# Design review: a three-helix-contact minibinder against an archease domain protein

The target is an archease domain-containing protein from Methanocorpusculaceae; the sequence may be one domain of it. The binder is a 93-residue minibinder.

Target sequence: MVFEELEHTADIRMRISAPDLSSLFSESGFALAKILYGAYPLEPSTDSFPIHAEGKDREELIVNFLSELLFLTETEYLIPQKFTLSVGDSVSGTVEGVLFDREKHAGGTGVKGISYSGLSLTRTKTGYELIIIFDI

Starting binder sequence: SSFEEIFESLKGEDLLRAVRSRLRAELQRLMYSDDESALEEFEELAEEVLENFPEYSKDPDEVEELKEYKRKMIKRFRDIREQREREREEANQ

Computed backbone of the complex, before any changes:
């Protein structure tokens, strides 16, 4: 498991680890999807969406990326299955997945936004680690 | 592709999907702009698209879906502008 929920009182705090920034962003996207949809099946993707975000530093970039993904889930009902991302000064690429179907997919917890509180993105011996809070 | 090309070349579910995709692309292009007129530019474009859409789709559910989609896009743009304004004010304090 490349992400885990940390102890908290109201919001959801997570630690996410990955060997490179592209994988870190992808795993963060899956972490958000897990909150939104709970456990959901892996399925062949039926839809693909471009995704793009900008930021003045890596912390702003990941927050804006997750905010854009949250927006996609709210407007397109996307359950992500695969991310193909290029991460540099901005993040660009595609997210593939299936559309939420109430008869097949359990719901999870609504997310109001992505918090800057306690936000940490650091380099580690094996890659990168993100500590982030999702507001519910 | 321009909205005119999309309206001329696509029908049904493909049309609605392409229109939504094109609006999302415009939102992405404009919402990080420092141009103060960018929100108005997007609002005018989205309204024009919604006004023209019923000429090409006679399904009232599709029209209503596009209406709600437009509302969400404009709200997103407004929210991002408000957030960036607050961050600028906090940085100056």
């Amino acid at each position: 498991m490349v992400f885990e929920e940390l102890e908290h009182t109201a919001d959801i705090r997570m630690r996410i680890s990955a060997p490179d920034l592209s994988s870190l962003f992808s795993e963060s996207g899956f972490a958000l999807a897990k909150i939104l949809y709970g456990a959901y099946p892996l399925e062949p993707s039926t839809d693909s969406f471009p995704i793009h975000a900008e930021g003045k530093d890596r912390e702003e970039l990941i927050v804006n990326f997750l905010s854009e993904l949250l927006f996609l889930t709210e407007t397109e009902y996307l359950i992500p299955q695969k991310f193909t991302l290029s991460v540099g000064d901005s993040v660009s690429g595609t997210v593939e997945g299936v559309l939420f179907d109430r008869e097949k997919h359990a719901g999870g917890t609504g997310v109001k936004g992505i918090s800057y509180s306690g936000l940490s993105l650091t380099r580690t011996k094996t890659g990168y680690e993100l500590i982030i809070i999702f507001d519910i | 592709s321009s909205f005119e090309e999309i309206f001329e070349s696509l029908k049904g579910e493909d049309l609605l999907r392409a229109v939504r995709s094109r609006l999302r692309a415009e939102l992405q292009r404009l919402m990080y702009s420092d141009d103060e007129s960018a929100l108005e530019e997007f609002e005018e474009l989205a309204e024009e698209v919604l006004e023209n859409f019923p000429e090409y789709s006679k399904d009232p559910d599709e029209v209503e879906e596009l209406k709600e989609y437009k509302r969400k896009m404009i709200k997103r743009f407004r929210d991002i502008r408000e957030q960036r304004e607050r961050e600028r004010e906090e940085a100056n304090q």

Both the structures and the binding outcomes described here are computed predictions; nothing has been measured, and whether any design really binds is unknown.

## The site

The target offers a mostly acidic helical face, with Glu60, Asn64, Ser67, Glu68, Phe71, Leu72, Thr75 and Glu76. Beside it lies a strand edge running from Asp47 through Phe49, Pro50 and His52 to Ala53, followed by Glu54 in a loop. The site therefore mixes negative charge with greasy patches around Phe71 and Pro50.

The starting binder meets it with its second and fourth helices and the loop residue Tyr32. On helix 2, Arg20 and Arg24 form salt bridges with target Glu76 and Glu68, while Leu27 lies against Phe71. On helix 4, Tyr69, Lys72 and Met73 cover Thr75 and its neighbors, and Arg76 pairs with Glu68. Binder Glu87 sits close to target Glu60, a like charge.

Each design below is compared with the parent sequence, meaning the best version so far.

## Ser21Lys

Ser21 is on binder helix 2 and has no steady contact with the target. Due to Ser21Lys, the interaction is predicted to be reinforced. Lys21 now lies against target Phe49, probably because its longer chain reaches a surface that serine cannot. The parent sequence now carries Lys21.

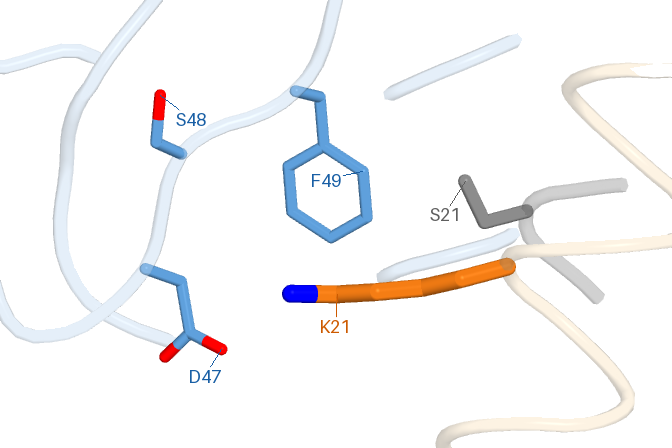
Close-up of Ser21Lys, with the old side chain in gray, the new one in orange and target residues Asp47, Ser48 and Phe49 in blue. Throughout, dashed lines are the polar contacts of just the one model drawn; a bond that most other predictions lack is treated as absent in the text.

## Met31Ala

Met31, near the end of helix 2, makes only marginal contact with target Glu68. The predicted effect of Met31Ala is unfavorable for binding. Ala31 has no steady contact. Tyr69 gains packing on Thr75, and Gln83 and Glu87 both gain contacts with Asn64, but these do not rescue the prediction. The likely cause is lost side-chain bulk. Met31 stays.

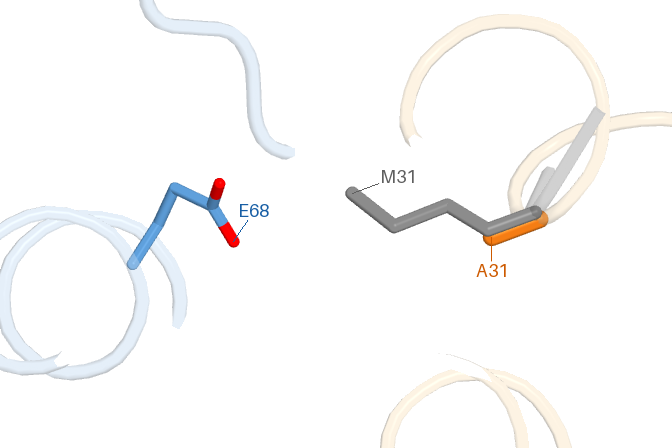
Close-up of Met31Ala beside target Glu68.

## Arg17Trp

Arg17, at the start of helix 2, forms a salt bridge with target Asp47. Engineered into the parent sequence, the Arg17Trp mutation is predicted to loosen binding to the target severely. The model finds no placement reliable enough to describe new contacts. Tryptophan is bulky and uncharged, so losing the positive partner for Asp47 is a plausible reason. Arg17 is kept.

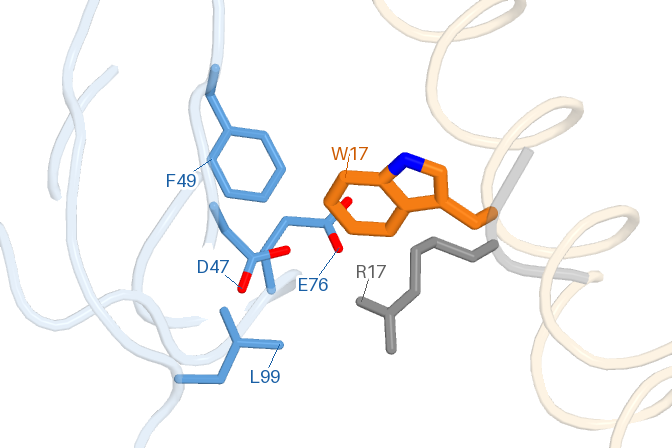
Close-up of Arg17Trp with target residues Asp47, Phe49, Glu76 and Leu99.

## Arg17Lys + Leu27Tyr

This design returns to Arg17 and its salt bridge with target Asp47, and also changes Leu27, which sits lightly against target Phe71 from helix 2. If the parent sequence is edited by Arg17Lys + Leu27Tyr, it is predicted to bind the target more strongly.

Lys17 keeps the salt bridge. Tyr27 contacts both Glu68 and Phe71 and adds a hydrogen bond to Glu68. Elsewhere, the side chains of Tyr32 and Arg76 gain hydrogen bonds to the backbone of Glu54 and Asn64, while Lys21 loses its packing on Phe49. Tyrosine's mix of ring and hydroxyl seems suited to a spot between an acid and an aromatic, but the two mutations were not separated, so neither can claim the gain. Both enter the parent sequence.

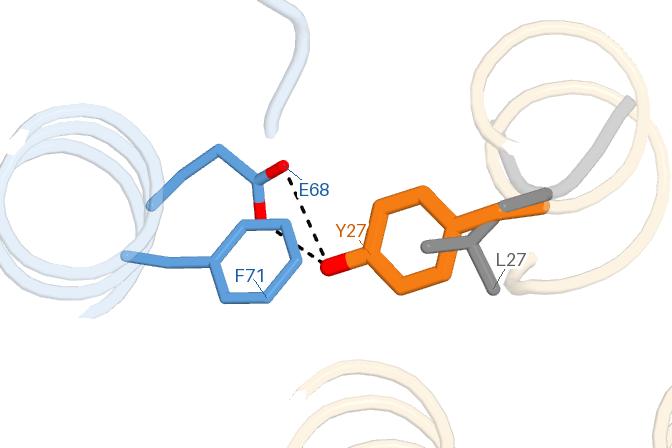
Close-up of Leu27Tyr with target residues Glu68 and Phe71.

## Tyr32Phe

Tyr32, in the loop after helix 2, packs against target His52, Ala53 and Glu54, and its side chain hydrogen-bonds to the backbone of Glu54. It seems from the prediction that Tyr32Phe, when placed in the parent sequence, is strongly unfavorable to binding. Phe32 still touches Ala53 and Glu54 and newly reaches Asn64 and Glu68, but leaves His52 and cannot make the hydrogen bond. Since the two side chains differ only by the hydroxyl, its loss is the probable root of the change. Tyr32 remains.

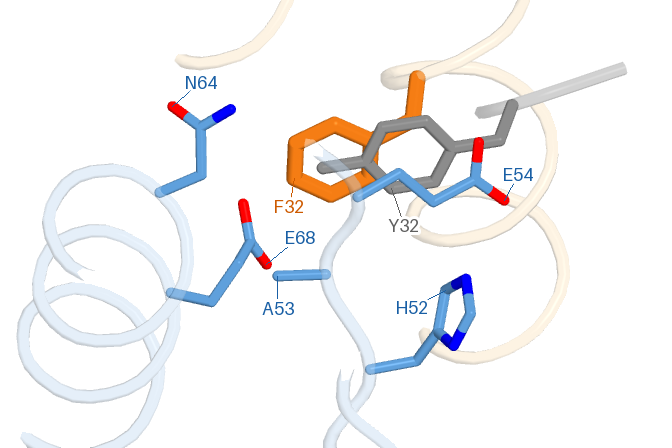
Close-up of Tyr32Phe with target residues His52, Ala53, Glu54, Asn64 and Glu68.

## Met73Phe

Met73, on helix 4, packs against target Phe71. Due to Met73Phe, the interaction is predicted to be essentially undisturbed. Phe73 keeps Phe71 and adds Thr75. Arg24 gains contacts with Thr75 and Glu76, while Tyr69 leaves Thr75 and Arg76 loses its hydrogen bond to the Asn64 backbone. Both side chains are large and nonpolar, which may be why the exchange matters little. With no clear gain, Met73 is retained.

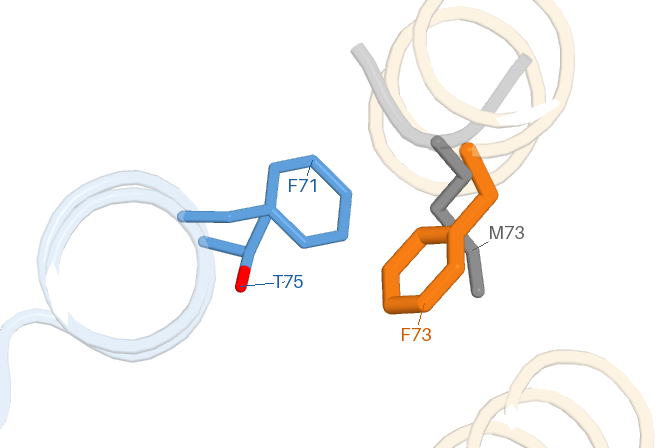
Close-up of Met73Phe with target residues Phe71 and Thr75.

## Arg76Lys + Gln83Thr

Both residues are on helix 4. Arg76 pairs with target Glu68, packs against Ser67, Glu68 and Phe71, and hydrogen-bonds to the Asn64 backbone. Gln83 packs on Glu60 and hydrogen-bonds to Asn64. The predicted effect of Arg76Lys + Gln83Thr is unfavorable for binding.

Lys76 preserves the salt bridge and the packing but not the backbone hydrogen bond, and Thr83 has no steady contact. Gln28 also loses its contacts with Pro50. The shorter Thr83 probably cannot reach the target, yet the pair does not reveal which mutation costs more. Neither is carried forward.

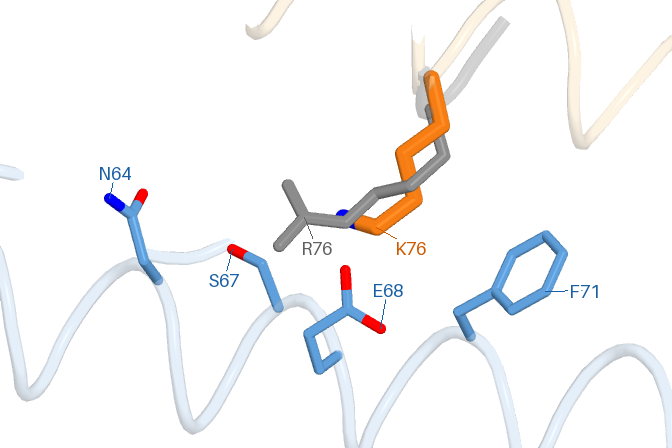
Close-up of Arg76Lys with target residues Asn64, Ser67, Glu68 and Phe71.

## Glu87Met

Glu87, far along helix 4, packs on target Lys56 and lies near the like-charged Glu60. Engineered into the parent sequence, the Glu87Met mutation is predicted to loosen binding to the target. Met87 packs on Glu60 instead, so relieving the charge clash does not pay off. One possible reason is that the acid was useful near Lys56. Hydrogen bonds from Tyr32 and Arg76 to the target backbone also disappear. Glu87 stays.

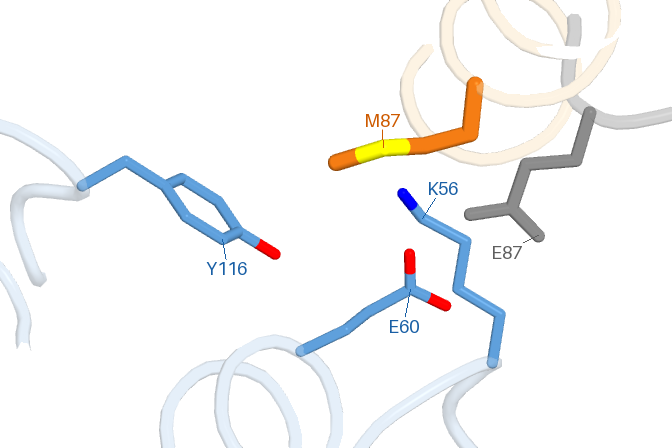
Close-up of Glu87Met with target residues Lys56, Glu60 and Tyr116.

## Glu87Trp

The same position, with the same Lys56 and Glu60 neighbors, now receives a large aromatic. If the parent sequence is edited by Glu87Trp, it is predicted to bind the target less strongly. Trp87 finds Asp57, Glu59 and Tyr116, with a hydrogen bond to Asp57, but the whole binder shifts. Lys17 loses its salt bridge with Asp47, and Tyr27 loses its contacts with Glu68. The new side chain's size may drive that shift. The parent sequence is unchanged.

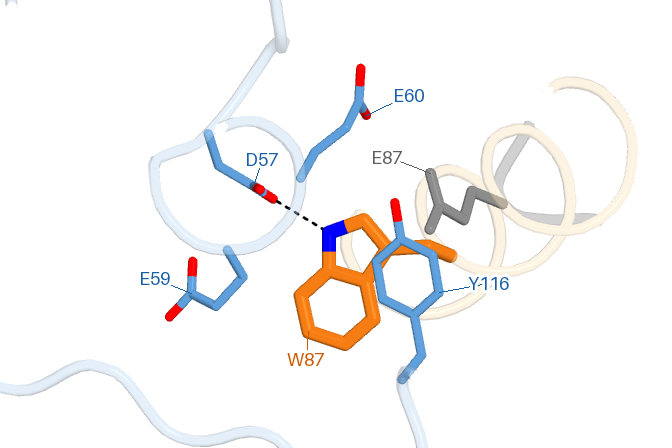
Close-up of Glu87Trp, with the old binder laid onto the new pose and target residues Asp57, Glu59, Glu60 and Tyr116.

## Lys17His

Lys17 holds the salt bridge with target Asp47. It seems from the prediction that Lys17His, when placed in the parent sequence, is unfavorable to binding. His17 only grazes Asp47. Histidine is shorter and often uncharged near neutral pH, so a weaker pairing with the acid is the likely explanation. Lys17 is kept.

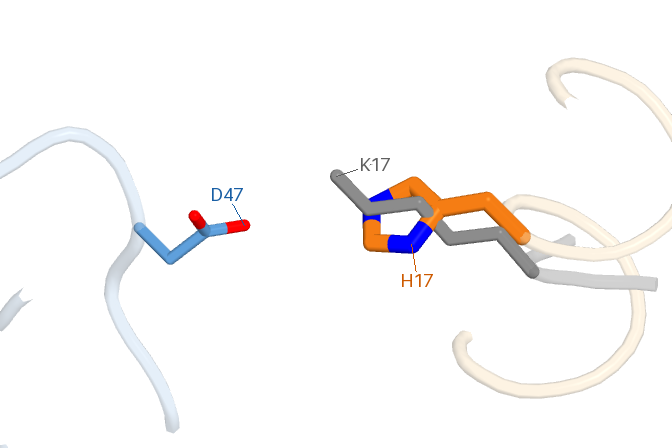
Close-up of Lys17His with target residue Asp47.

## Glu65Leu + Arg76Val

Glu65, at the start of helix 4, has a marginal contact with target Tyr77. Arg76 has the salt bridge, packing and backbone hydrogen bond described above. Due to Glu65Leu + Arg76Val, the interaction is predicted to be undermined.

Leu65 is as marginal as Glu65 was. Val76 retains only faint contact with Ser67, Glu68 and Phe71. Lys72 gains a salt bridge with Glu74, but Lys17 loses the one with Asp47. The contacts point toward the short, uncharged Val76 as the weaker substitution, though the pair leaves this unproven. Both mutations are dropped.

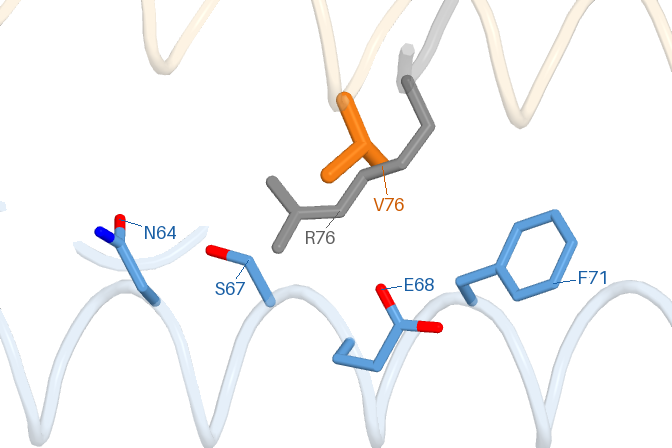
Close-up of Arg76Val with target residues Asn64, Ser67, Glu68 and Phe71.

## Gln28Lys

Gln28, on helix 2, packs on target Pro50 and hydrogen-bonds to its backbone. The predicted effect of Gln28Lys is strongly unfavorable for binding. No trustworthy arrangement emerges, so the contacts of Lys28 cannot be described. A charged side chain is probably a poor match for the nonpolar proline. Gln28 remains.

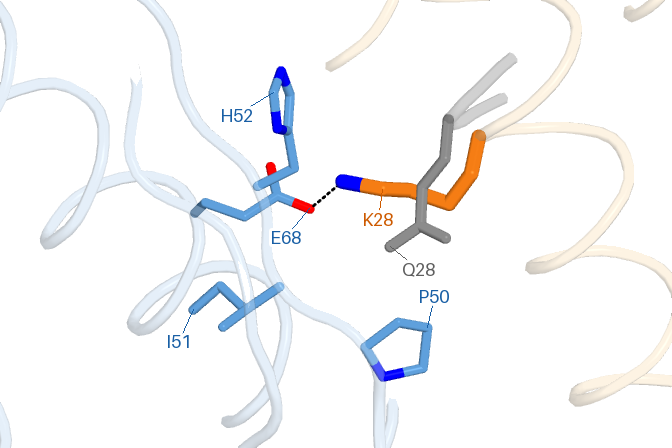
Close-up of Gln28Lys with target residues Pro50, Ile51, His52 and Glu68.

## Tyr32Lys + Lys72Tyr

Tyr32 covers target His52, Ala53 and Glu54 from the loop, while Lys72 on helix 4 packs on Phe71 and Thr75. Engineered into the parent sequence, Tyr32Lys + Lys72Tyr is predicted to loosen binding to the target drastically. Again the model settles on no dependable pose. Losing the aromatic ring at position 32 may contribute, but the effect of Lys72Tyr alone is unknown. Both original residues stay.

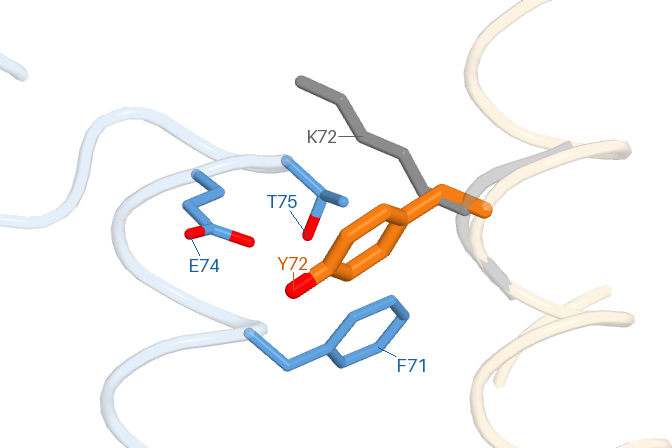
Close-up of Lys72Tyr, with the variant laid onto the earlier design's pose and target residues Phe71, Glu74 and Thr75.

## Arg76Met

Here Arg76 changes alone, putting its salt bridge with target Glu68 and its hydrogen bond to the Asn64 backbone at stake. If the parent sequence is edited by Arg76Met, it is predicted to bind the target less strongly. Met76 still packs on Ser67, Glu68 and Phe71, but both polar links are gone. Packing without a positive charge appears insufficient beside Glu68. Arg76 is retained.

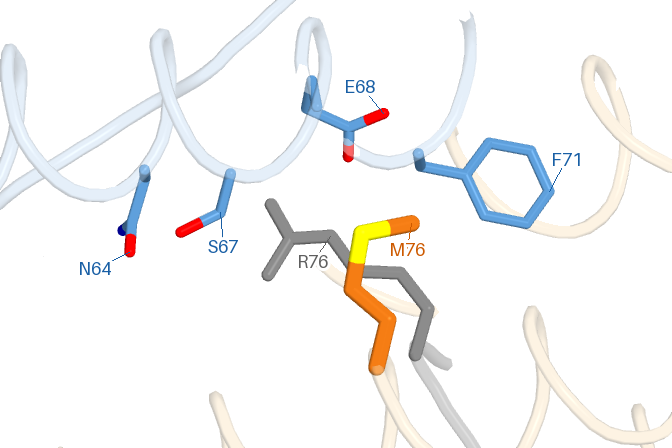
Close-up of Arg76Met with target residues Asn64, Ser67, Glu68 and Phe71.

## Gln28Val

Gln28 again starts with packing on target Pro50 and a hydrogen bond to its backbone. It seems from the prediction that Gln28Val, when placed in the parent sequence, is favorable to binding. Val28 gives up the hydrogen bond but keeps the packing, and a compact nonpolar side chain plausibly suits proline.

Lys21 now pairs with Asp47 and regains Phe49. Tyr32 and Arg76 lose their backbone hydrogen bonds, so those bonds are not indispensable in every context. Val28 joins the parent sequence.

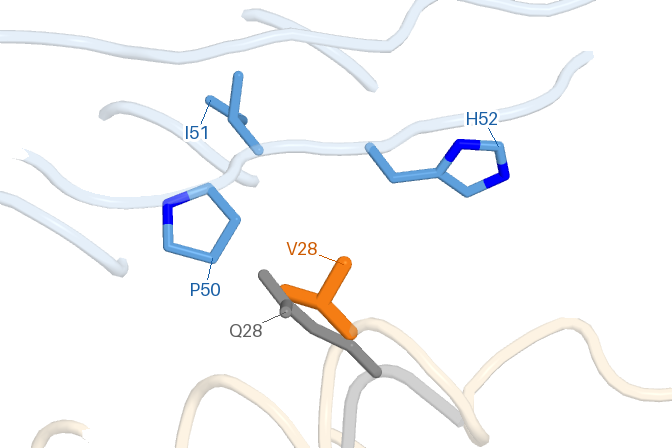
Close-up of Gln28Val with target residues Pro50, Ile51 and His52.

## Val28Phe

Val28 packs on target Pro50. Due to Val28Phe, the interaction is predicted to be badly undermined. Phe28 covers both Pro50 and His52, but Tyr27 leaves Phe71, Met31 leaves Glu68 and Tyr32 leaves Ala53. Phenylalanine is also nonpolar, so its greater size is the likelier problem. Val28 stays.

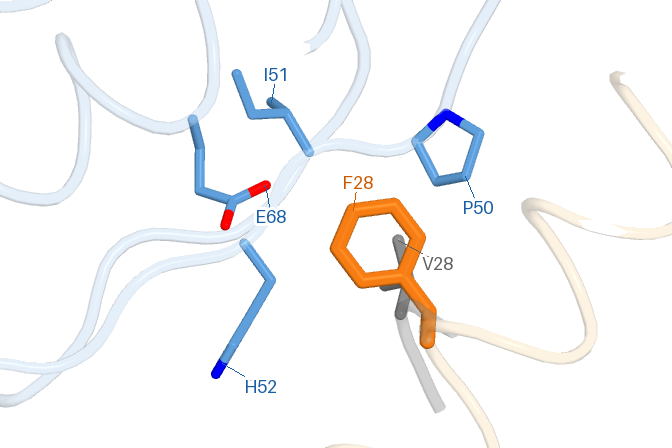
Close-up of Val28Phe with target residues Pro50, Ile51, His52 and Glu68.

## Ala25Glu

Ala25, on helix 2, has no steady contact with the target. The predicted effect of Ala25Glu is neutral for binding. Glu25 packs on Pro50, but Lys21 loses its salt bridge with Asp47 and Arg24 its packing on Glu76. Gains and losses may simply offset each other. Ala25 is kept.

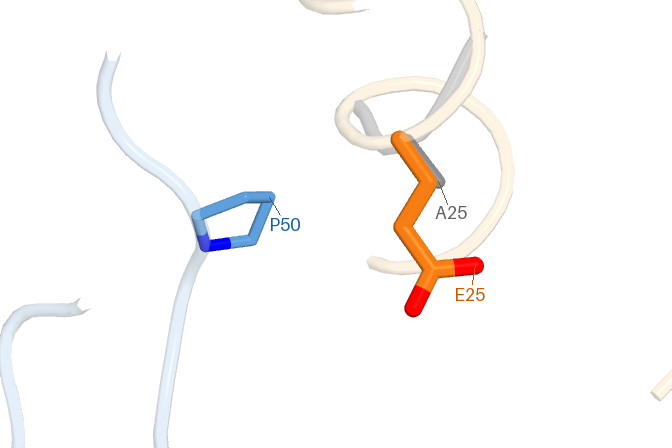
Close-up of Ala25Glu with target residue Pro50.

## The final design

The best design overall is the one reached with Gln28Val. It carries Arg17Lys, Ser21Lys, Leu27Tyr and Gln28Val, and is predicted to bind far more strongly than the starting binder, with a confidently modelled interface.

Final binder sequence: SSFEEIFESLKGEDLLKAVRKRLRAEYVRLMYSDDESALEEFEELAEEVLENFPEYSKDPDEVEELKEYKRKMIKRFRDIREQREREREEANQ

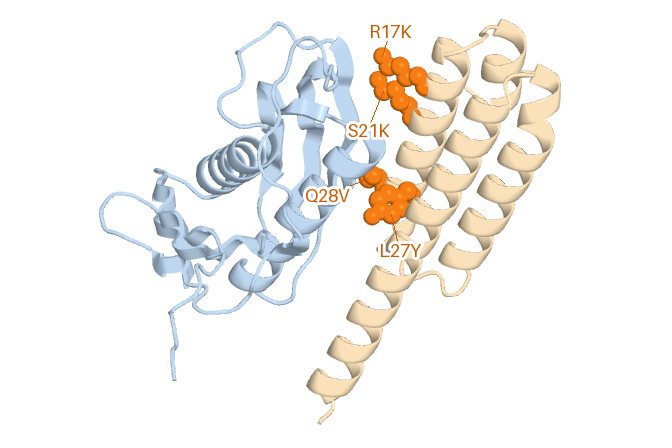
The whole final complex, with the target in pale blue, the binder in pale orange and the side chains that differ from the start as orange spheres.

## What this target wants from a binder

The predictions favor a positively charged helix 2 facing the target's acids. Position 17 should be lysine or arginine to pair with Asp47; tryptophan and histidine both fare worse. Lysine at 21 adds reach toward Phe49 and Asp47. Arg20 and Arg24 also face acids, but were never varied.

Position 28 favors a compact nonpolar residue against Pro50: valine improves on glutamine, while lysine and phenylalanine are both very costly. Tyrosine at 27 fits between Glu68 and Phe71, though its benefit was seen only alongside Arg17Lys. Met31 is worth keeping over alanine. Position 25 tolerates glutamate without gaining from it.

Tyrosine is the safest choice at 32. Phenylalanine is strongly disfavored, and lysine failed in a pair. On helix 4, position 73 accepts either methionine or phenylalanine against Phe71. Arginine is preferred at 76: methionine alone weakens the prediction, while lysine and valine were tested only in losing pairs. Glu87 should stay despite its proximity to Glu60, since neither methionine nor tryptophan improves on it.

Above all, avoid trading a charge that faces an acid for bulk or grease, and avoid judging a mutation by its new contacts alone. Several designs here gain contacts at the mutated position and are still predicted to bind less well.